The binder covered a largely hydrophobic surface of an ABC transporter ATP-binding protein, where short helices and loops presented aromatic rings and leucines among several acidic side chains.

The target sequence was: MEQPNNTTHFNCLTVILSSKEKQQQLLNEWKENLLLDDSPNYTIVQKNWPVFPYLKLKDHVYLDISSKDIKSTSSAYQSQLKLDSSWEKQSADDLSLLEKIKLQLLHSLLAKRTQIIVEDAFDDLTIAETQELLDILCLLARQKNQTILLFTNNTTIAHSPYIDHLEDAS

The starting design, a three-helix minibinder of 70 residues, was: MTEKEKIEKLMTEDVIEIFKSFPNLRIQLKYAELFVKYAKEDLPEDLAEVAIAAIEKNVKKQLKEIEKRR

Computed backbone of the complex, before any changes:
């Protein structure tokens, strides 16, 4: 079993092409490494975002983020992620899958983490939403110094021009 | 299912699964703090007592499980 990050290409969008079963195995390793990390440098963006439906969305997004950092940087990050400011007034049940992914990316940026691990969500995104997500991830990697691992079993996505590096882990 | 039944299910059945889906202990504990605050401020007292007990039990269980892994 290989250690996380031993194949990481910094400041790049890397796709990990693998079966759903292999994806889950690798993601569990990343999650275990996070469990006890007091100062994690990476975020796992989960398809099933774990939110308490009776808490405000901002309590989830801004958790453990200083109010100074929120005031100084959140608006710019939200613009980069193409987030409408109305998300703070919505419940989690009203958010699209793409919006849930964007809010997790926002937290990662506000937490000043430089690595992002993205779970395979493409089966539940439209073609337009898929293109928007890839465009955003590509922007973050190439222009905002983010190192991104993207899991998928979709060979068309893995070979698209958005991807900087392909790791076939089938 | 009524809104009351949804809240009761969340407090007794779903809380543990939601809590465990956060892959970082620091974040789990901060969410537990937020949930306890919600329970004290926004739930009827009898439901709040159940919710807080469930959260505290789960936190203790997670800390013991983590000690076994180290």
């Amino acid at each position: 079993m290989e250690q996380p990050n031993n194949t990481t290409h910094f400041n790049c969008l890397t796709v990990i092409l693998s079966s759903k079963e292999k994806q889950q195995q690798l993601l569990n390793e990343w999650k275990e490494n996070l469990l006890l990390d007091d100062s994690p440098n990476y975020t796992i963006v989960q398809k099933n975002w774990p939110v308490f439906p009776y808490l405000k969305l901002k309590d989830h997004v801004y958790l453990d983020i200083s109010s100074k950092d929120i005031k100084s940087t959140s608006s710019a990050y939200q613009s980069q992620l193409k987030l409408d400011s109305s998300w703070e007034k919505q419940s989690a049940d009203d958010l699209s899958l793409l919006e849930k992914i964007k809010l997790q990316l926002l937290h990662s940026l506000l937490a000043k983490r430089t690595q992002i691990i993205v779970e395979d969500a493409f089966d539940d995104l439209t073609i337009a939403e898929t293109q928007e997500l890839l465009d955003i991830l590509c922007l973050l990697a190439r222009q905002k110094n983010q190192t991104i691992l993207l899991f998928t079993n979709n060979t068309t996505i893995a070979h698209s021009p958005y991807i900087d590096h392909l790791e076939d882990a089938s | 299912m009524t809104e009351k039944e949804k809240i009761e299910k969340l407090m007794t059945e779903d809380v543990i699964e939601i809590f465990k889906s956060f892959p970082n202990l620091r974040i789990q504990l901060k969410y537990a703090e937020l949930f306890v605050k919600y329970a004290k401020e926004d739930l009827p007292e009898d439901l709040a007592e159940v919710a807080i007990a469930a959260i505290e039990k789960n936190v203790k269980k997670q800390l013991k499980e983590i000690e076994k892994r180290r």

Binder helices 1 and 2 lay across target P50, F52 and Y54, with helix 2 extending over L55, H60, L63 and D64. The loop between them, together with helix 3, met the target segment from K31 to D37. All structures were computed, and each change in binding was a prediction model's assessment of the interface, not a measurement.

## Design 1: Q28M, Y31Q, Y38F

With Q28M, Y31Q and Y38F in helix 2, predicted binding was stronger, and this design became the current lead. Q31 gave up tyrosine's contact with target L63 but hydrogen-bonded to H60. F38, lacking the hydroxyl, kept target Y54 and added L55, while M28 lost a marginal contact with target L35. No one replacement could be credited.

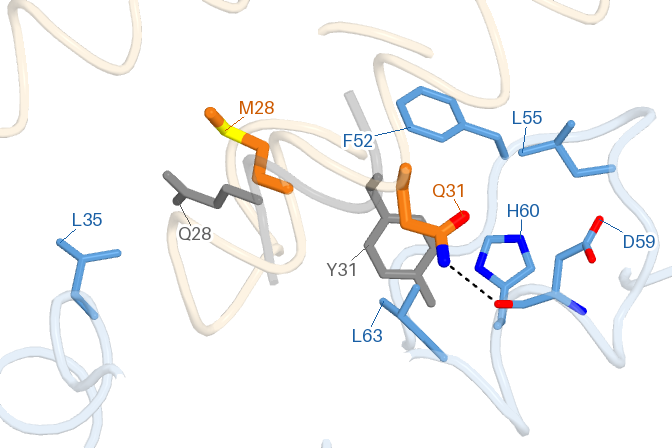
Y31Q and Q28M, with old side chains gray, new ones orange, and target residues including L35, F52 and H60 blue. In every panel, a dashed line is a polar contact in that particular model; the discussion ignores those that don't recur across predictions.

## Design 2: Q31Y

Restoring tyrosine with Q31Y underperformed in silico. The ring added target L55 and L63 but lost the hydrogen bond to H60, and binder I55 left target F52. In this setting, the extra packing apparently did not repay those losses.

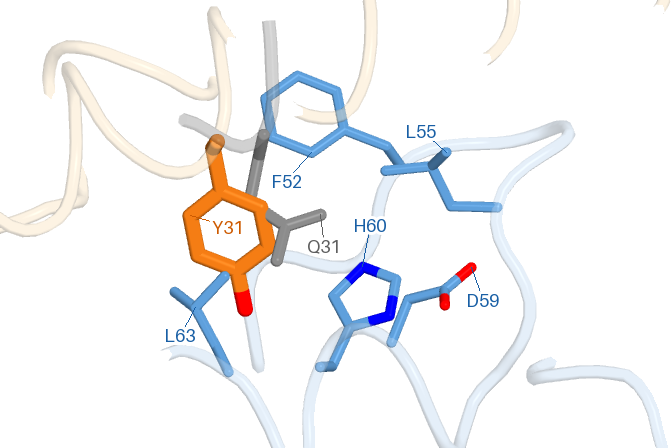
Q31Y beside target F52, L55, H60 and L63.

## Design 3: K6Y, N24Y, I55W

The combination K6Y, N24Y and I55W was predicted to be very harmful. The model could not place the binder reliably, so the new contacts were unknown. Binder N24 had hydrogen-bonded to the backbone of target L34 and D37, a role tyrosine may fill poorly, though tryptophan could also have crowded the site where I55 met target F52.

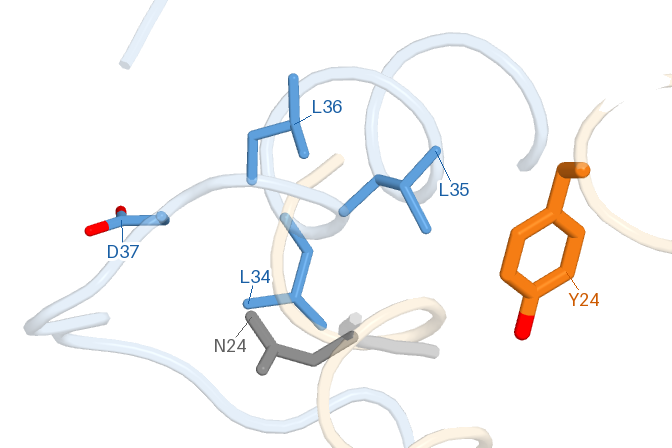
N24Y laid onto the earlier pose, near target L34 to D37.

## Design 4: Q31Y, F38Y

Pairing Q31Y with F38Y made predicted binding much weaker. The hydrogen bond to target H60 disappeared again, and Y38 kept target Y54 but lost L55. Because the drop exceeded that from Q31Y alone, a hydroxyl at position 38 appeared unwelcome on this nonpolar patch.

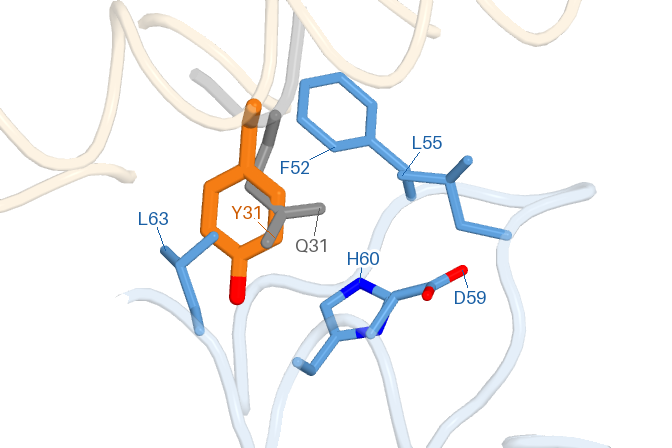
Q31Y among target F52, H60 and L63.

## Design 5: I18Y, A32V, I55Y

A design carrying I18Y, A32V and I55Y was far less likely to bind, by the model. Y18 retained target F52 but lost P50. Although V32 gained a contact with target F52, binder residues 19, 22 and 55 all lost theirs, suggesting that the bulkier side chains disturbed the packing around that ring.

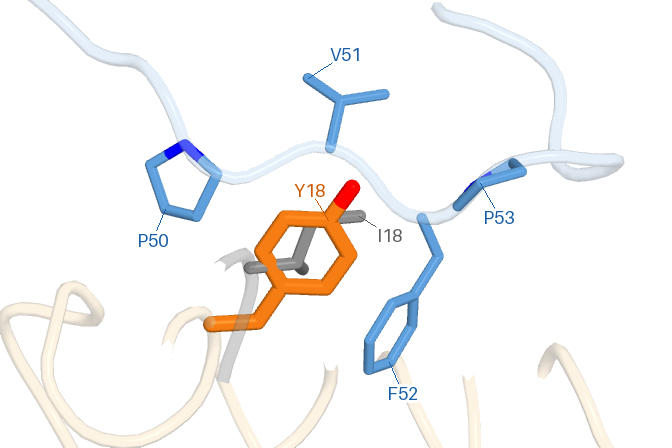
I18Y near target P50, F52 and P53.

## Design 6: F19N, F22I

F19N and F22I together were expected to help, and both were carried forward. N19 still touched target F52, whereas I22 kept only P50. Elsewhere, binder M11 reached target Y54 and binder V15 reached target P53. Removing two large rings may have let helix 1 settle differently.

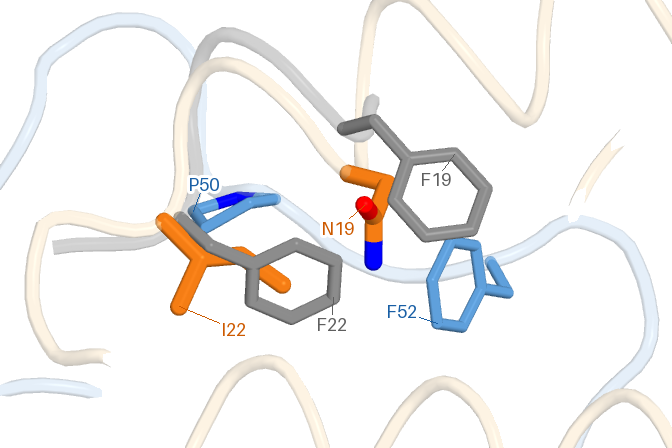
F22I and F19N beside target P50 and F52.

## Design 7: Q31Y

Applied to the new lead, Q31Y outperformed it in silico and was kept. Here Q31 had hydrogen-bonded to the backbone of target P50 instead of to H60. Tyrosine traded that bond for packing across target F52, H60 and L63, while binder D14 gained target F52 and a hydrogen bond to Y54. The replacement that hurt in design 2 thus helped once positions 19 and 22 had changed: a side chain's value depended on its surroundings.

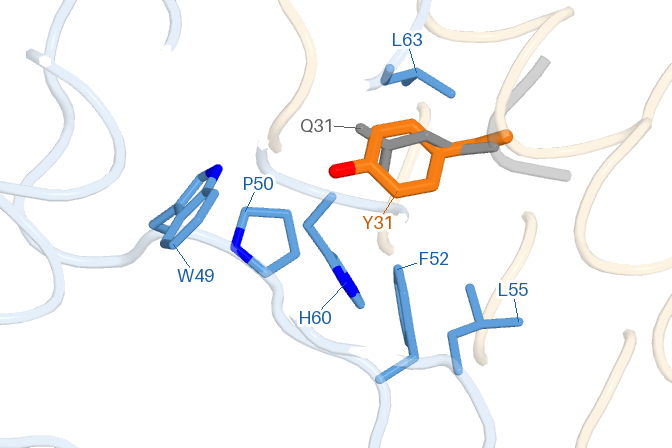
Q31Y with target P50, F52, H60 and L63.

## Design 8: P23A, D42N

Predicted binding fell sharply with P23A and D42N, and no dependable model of the complex emerged. Binder P23 had rested against target K31 and L34 and formed a backbone hydrogen bond with L35, whereas binder D42 had no lasting target contact. Loss of proline's rigidity was the likelier cause, although this pair could not establish it.

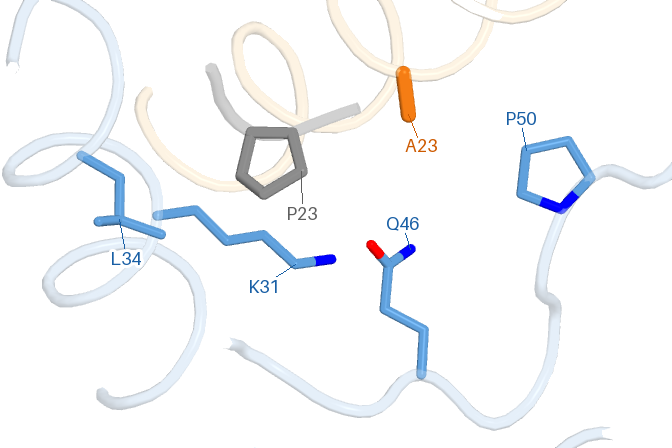
P23A laid onto the earlier pose, near target K31 and L34.

## Design 9: I22F

On its own, I22F was predicted to be harmless but brought no gain, so the current lead stood. Both side chains lay against target P50, and the larger ring found no additional partner.

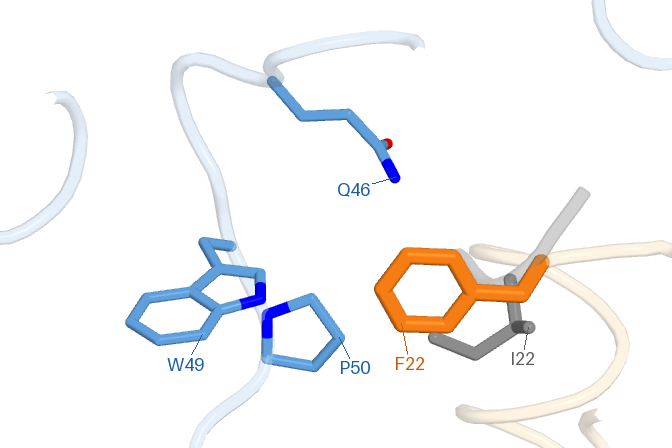
I22F beside target Q46, W49 and P50.

## Design 10: L10I, F38K, R69K

The replacements L10I, F38K and R69K were expected to hurt badly. K38 left target Y54 for L55 and a salt bridge with D59, and binder D14 lost its hold on target F52 and Y54. I10 added target P53, while K69 lost already faint contacts. The new charge pair seemed a poor exchange for aromatic packing.

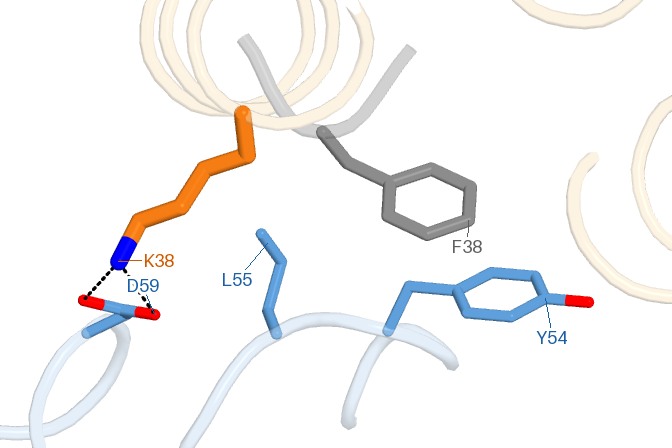
F38K near target Y54, L55 and D59.

## Design 11: D14K, F35M

With D14K and F35M, the binder greatly underperformed in silico. Both positions kept target F52 but lost Y54, including the hydrogen bond from binder D14, and M35 also lost target L55. Flexible chains probably covered this patch less well than a short carboxylate and a flat ring.

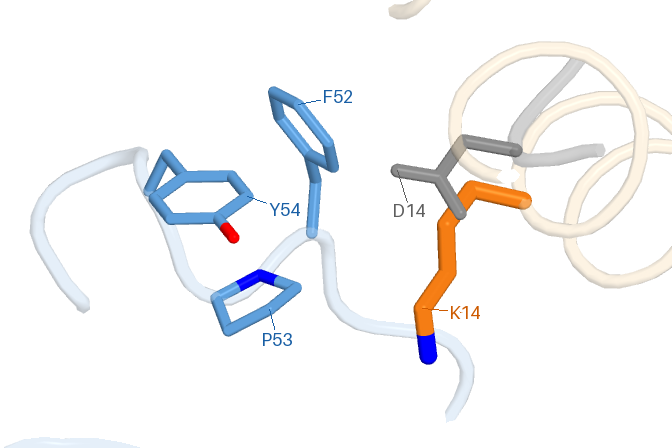
D14K beside target F52, P53 and Y54.

## Design 12: I18F, Y31T, F35I

Introducing I18F, Y31T and F35I left the binder much less likely to bind, by the model. F18 preserved the contact with target F52, but T31 only grazed the surface tyrosine had covered, and I35 lost target Y54. Short, branched side chains apparently lacked the necessary reach from helix 2.

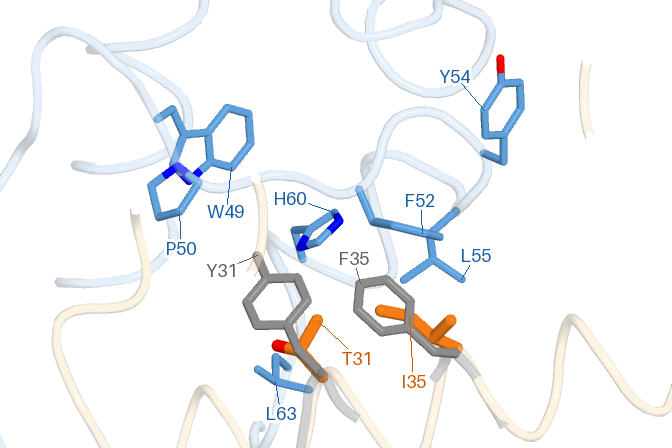
Y31T and F35I with target F52, Y54, H60 and L63.

## Design 13: E17L, I18V, I22F

Predicted binding grew stronger with E17L, I18V and I22F, making this the current lead. L17 touched target P50 as well as F52, V18 kept target F52, and F22 now reached target W49 alongside P50. Since I22F alone had been neutral, the gain seemed to require the helix 1 changes, perhaps because leucine offered more nonpolar surface or valine made room for the ring.

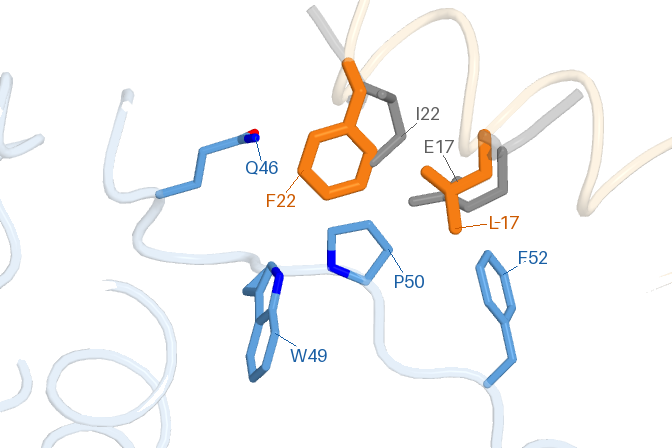
E17L and I22F near target W49, P50 and F52.

## Design 14: L10H, L17G, F38V

Together, L10H, L17G and F38V were predicted to be strongly harmful. H10 formed a hydrogen bond to target Y54, but binder D14 lost its own. G17 scarcely met target F52, and V38 only brushed target Y54 and L55. Reduced hydrophobic coverage was a plausible cause, and glycine may also have destabilized helix 1.

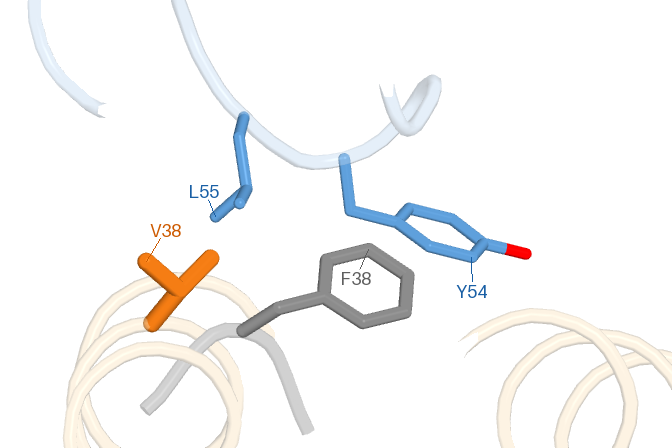
F38V beside target Y54 and L55.

## Design 15: R26K, K30A, F35L

The set R26K, K30A and F35L underperformed by a wide margin in silico. K26 preserved a salt bridge to target D64, but A30 could not, and L35 in the binder retained target Y54 while losing F52 and L55. Either the missing charge or the missing ring could have driven the decline.

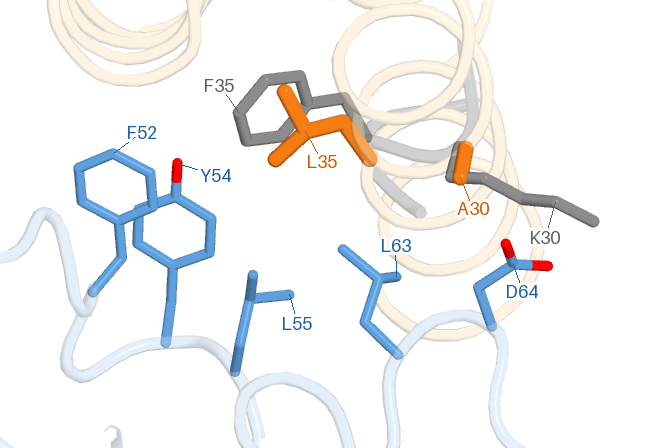
F35L and K30A with target F52, Y54, L55 and D64.

## Design 16: R26A, R69Q, R70P

Replacing three arginines through R26A, R69Q and R70P was expected to hurt. A26 lost the salt bridge to target D64, Q69 lost the one to target E32, and P70 no longer touched target L36. These peripheral contacts appeared useful, although the penalty was smaller than in designs that removed binder F35 or F38.

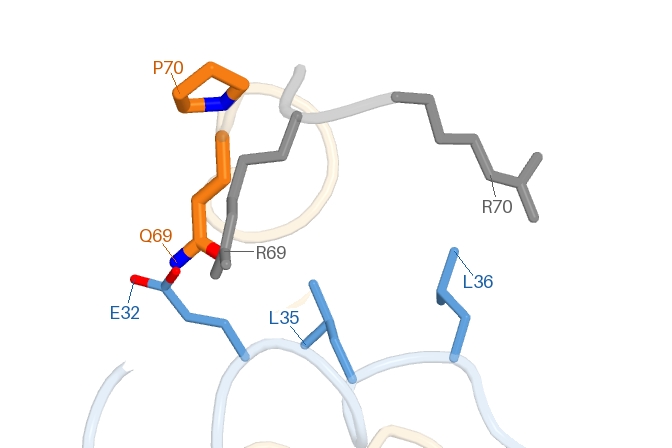
R69Q and R70P near target E32, L35 and L36.

## Design 17: M11F, D14S, L17E

M11F, D14S and L17E weakened predicted binding. F11 and E17 kept their predecessors' partners, and S14 still hydrogen-bonded to target Y54, though it no longer packed against it. The contacts explained little, but placing a charge beside nonpolar target P50 and F52 may have contributed.

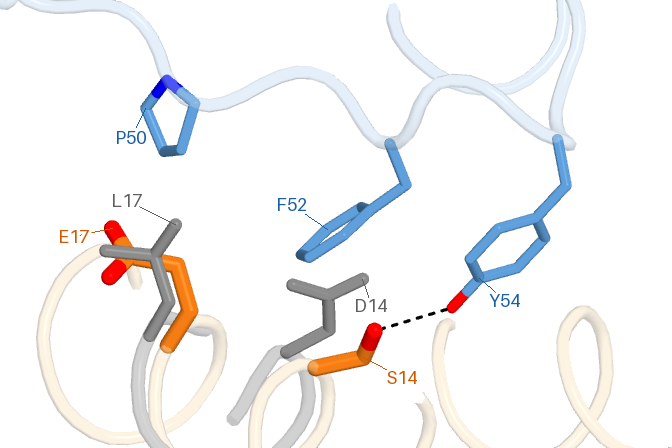
D14S and L17E beside target P50, F52 and Y54.

## Design 18: P23A

P23A alone made the binder far less likely to bind, by the model. Alanine kept the contact with target K31 and the backbone hydrogen bond to L35, yet binder M11, D14 and L17 lost interactions with target Y54 or P50. Proline probably served by restricting the loop's shape and thereby positioning helix 1.

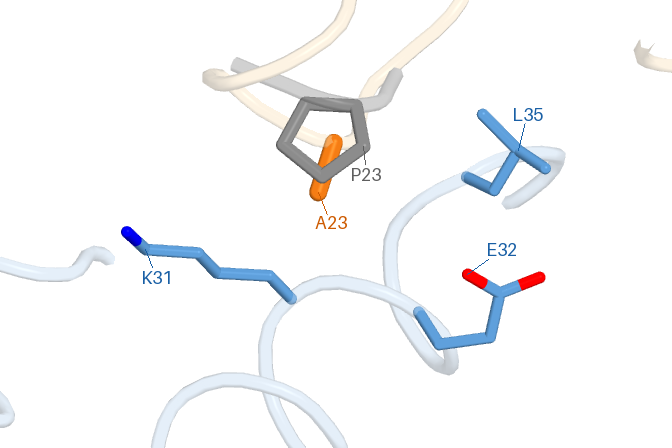
P23A near target K31, E32 and L35.

## The resulting binder

Design 13 was the best overall, with much stronger predicted binding than the start and a confidently modelled interface. Its net replacements were E17L, I18V, F19N, Q28M and Y38F.

Its sequence was: MTEKEKIEKLMTEDVILVNKSFPNLRIMLKYAELFVKFAKEDLPEDLAEVAIAAIEKNVKKQLKEIEKRR

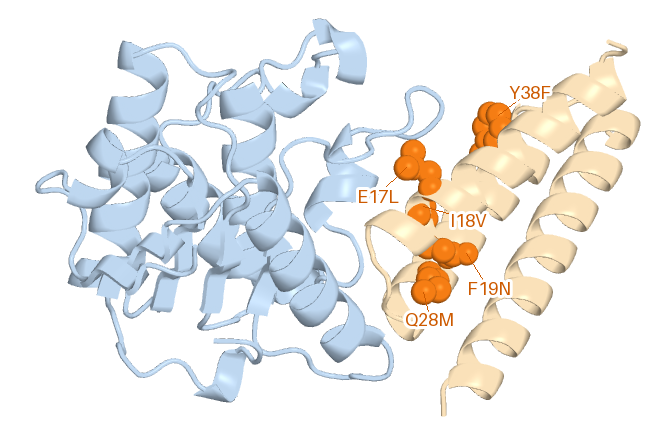
The final complex, with the target pale blue, the binder pale orange and side chains that differ from the start as orange spheres.

The predictions favored broad hydrophobic coverage of target F52, Y54 and their neighbors. On binder helix 2, this meant phenylalanines at 35 and 38, with tyrosine at 31 preferred only after the changes at 19 and 22. On helix 1 and the following loop, it meant the combination of L17, V18 and F22 over target W49, P50 and F52, with binder D14 hydrogen-bonding to target Y54.

The favored designs also kept binder P23 in the loop, N24 against the target backbone, and positive charges at 26, 30 and 69 facing target D64 and E32. The predictions argued against alanine at 23 and a hydroxyl at 38. Less certainly, because the replacements came in groups, they disfavored exchanging the rings at 35 and 38 for smaller or charged side chains, placing lysine at 14, and adding bulky aromatics at 18, 24 or 55.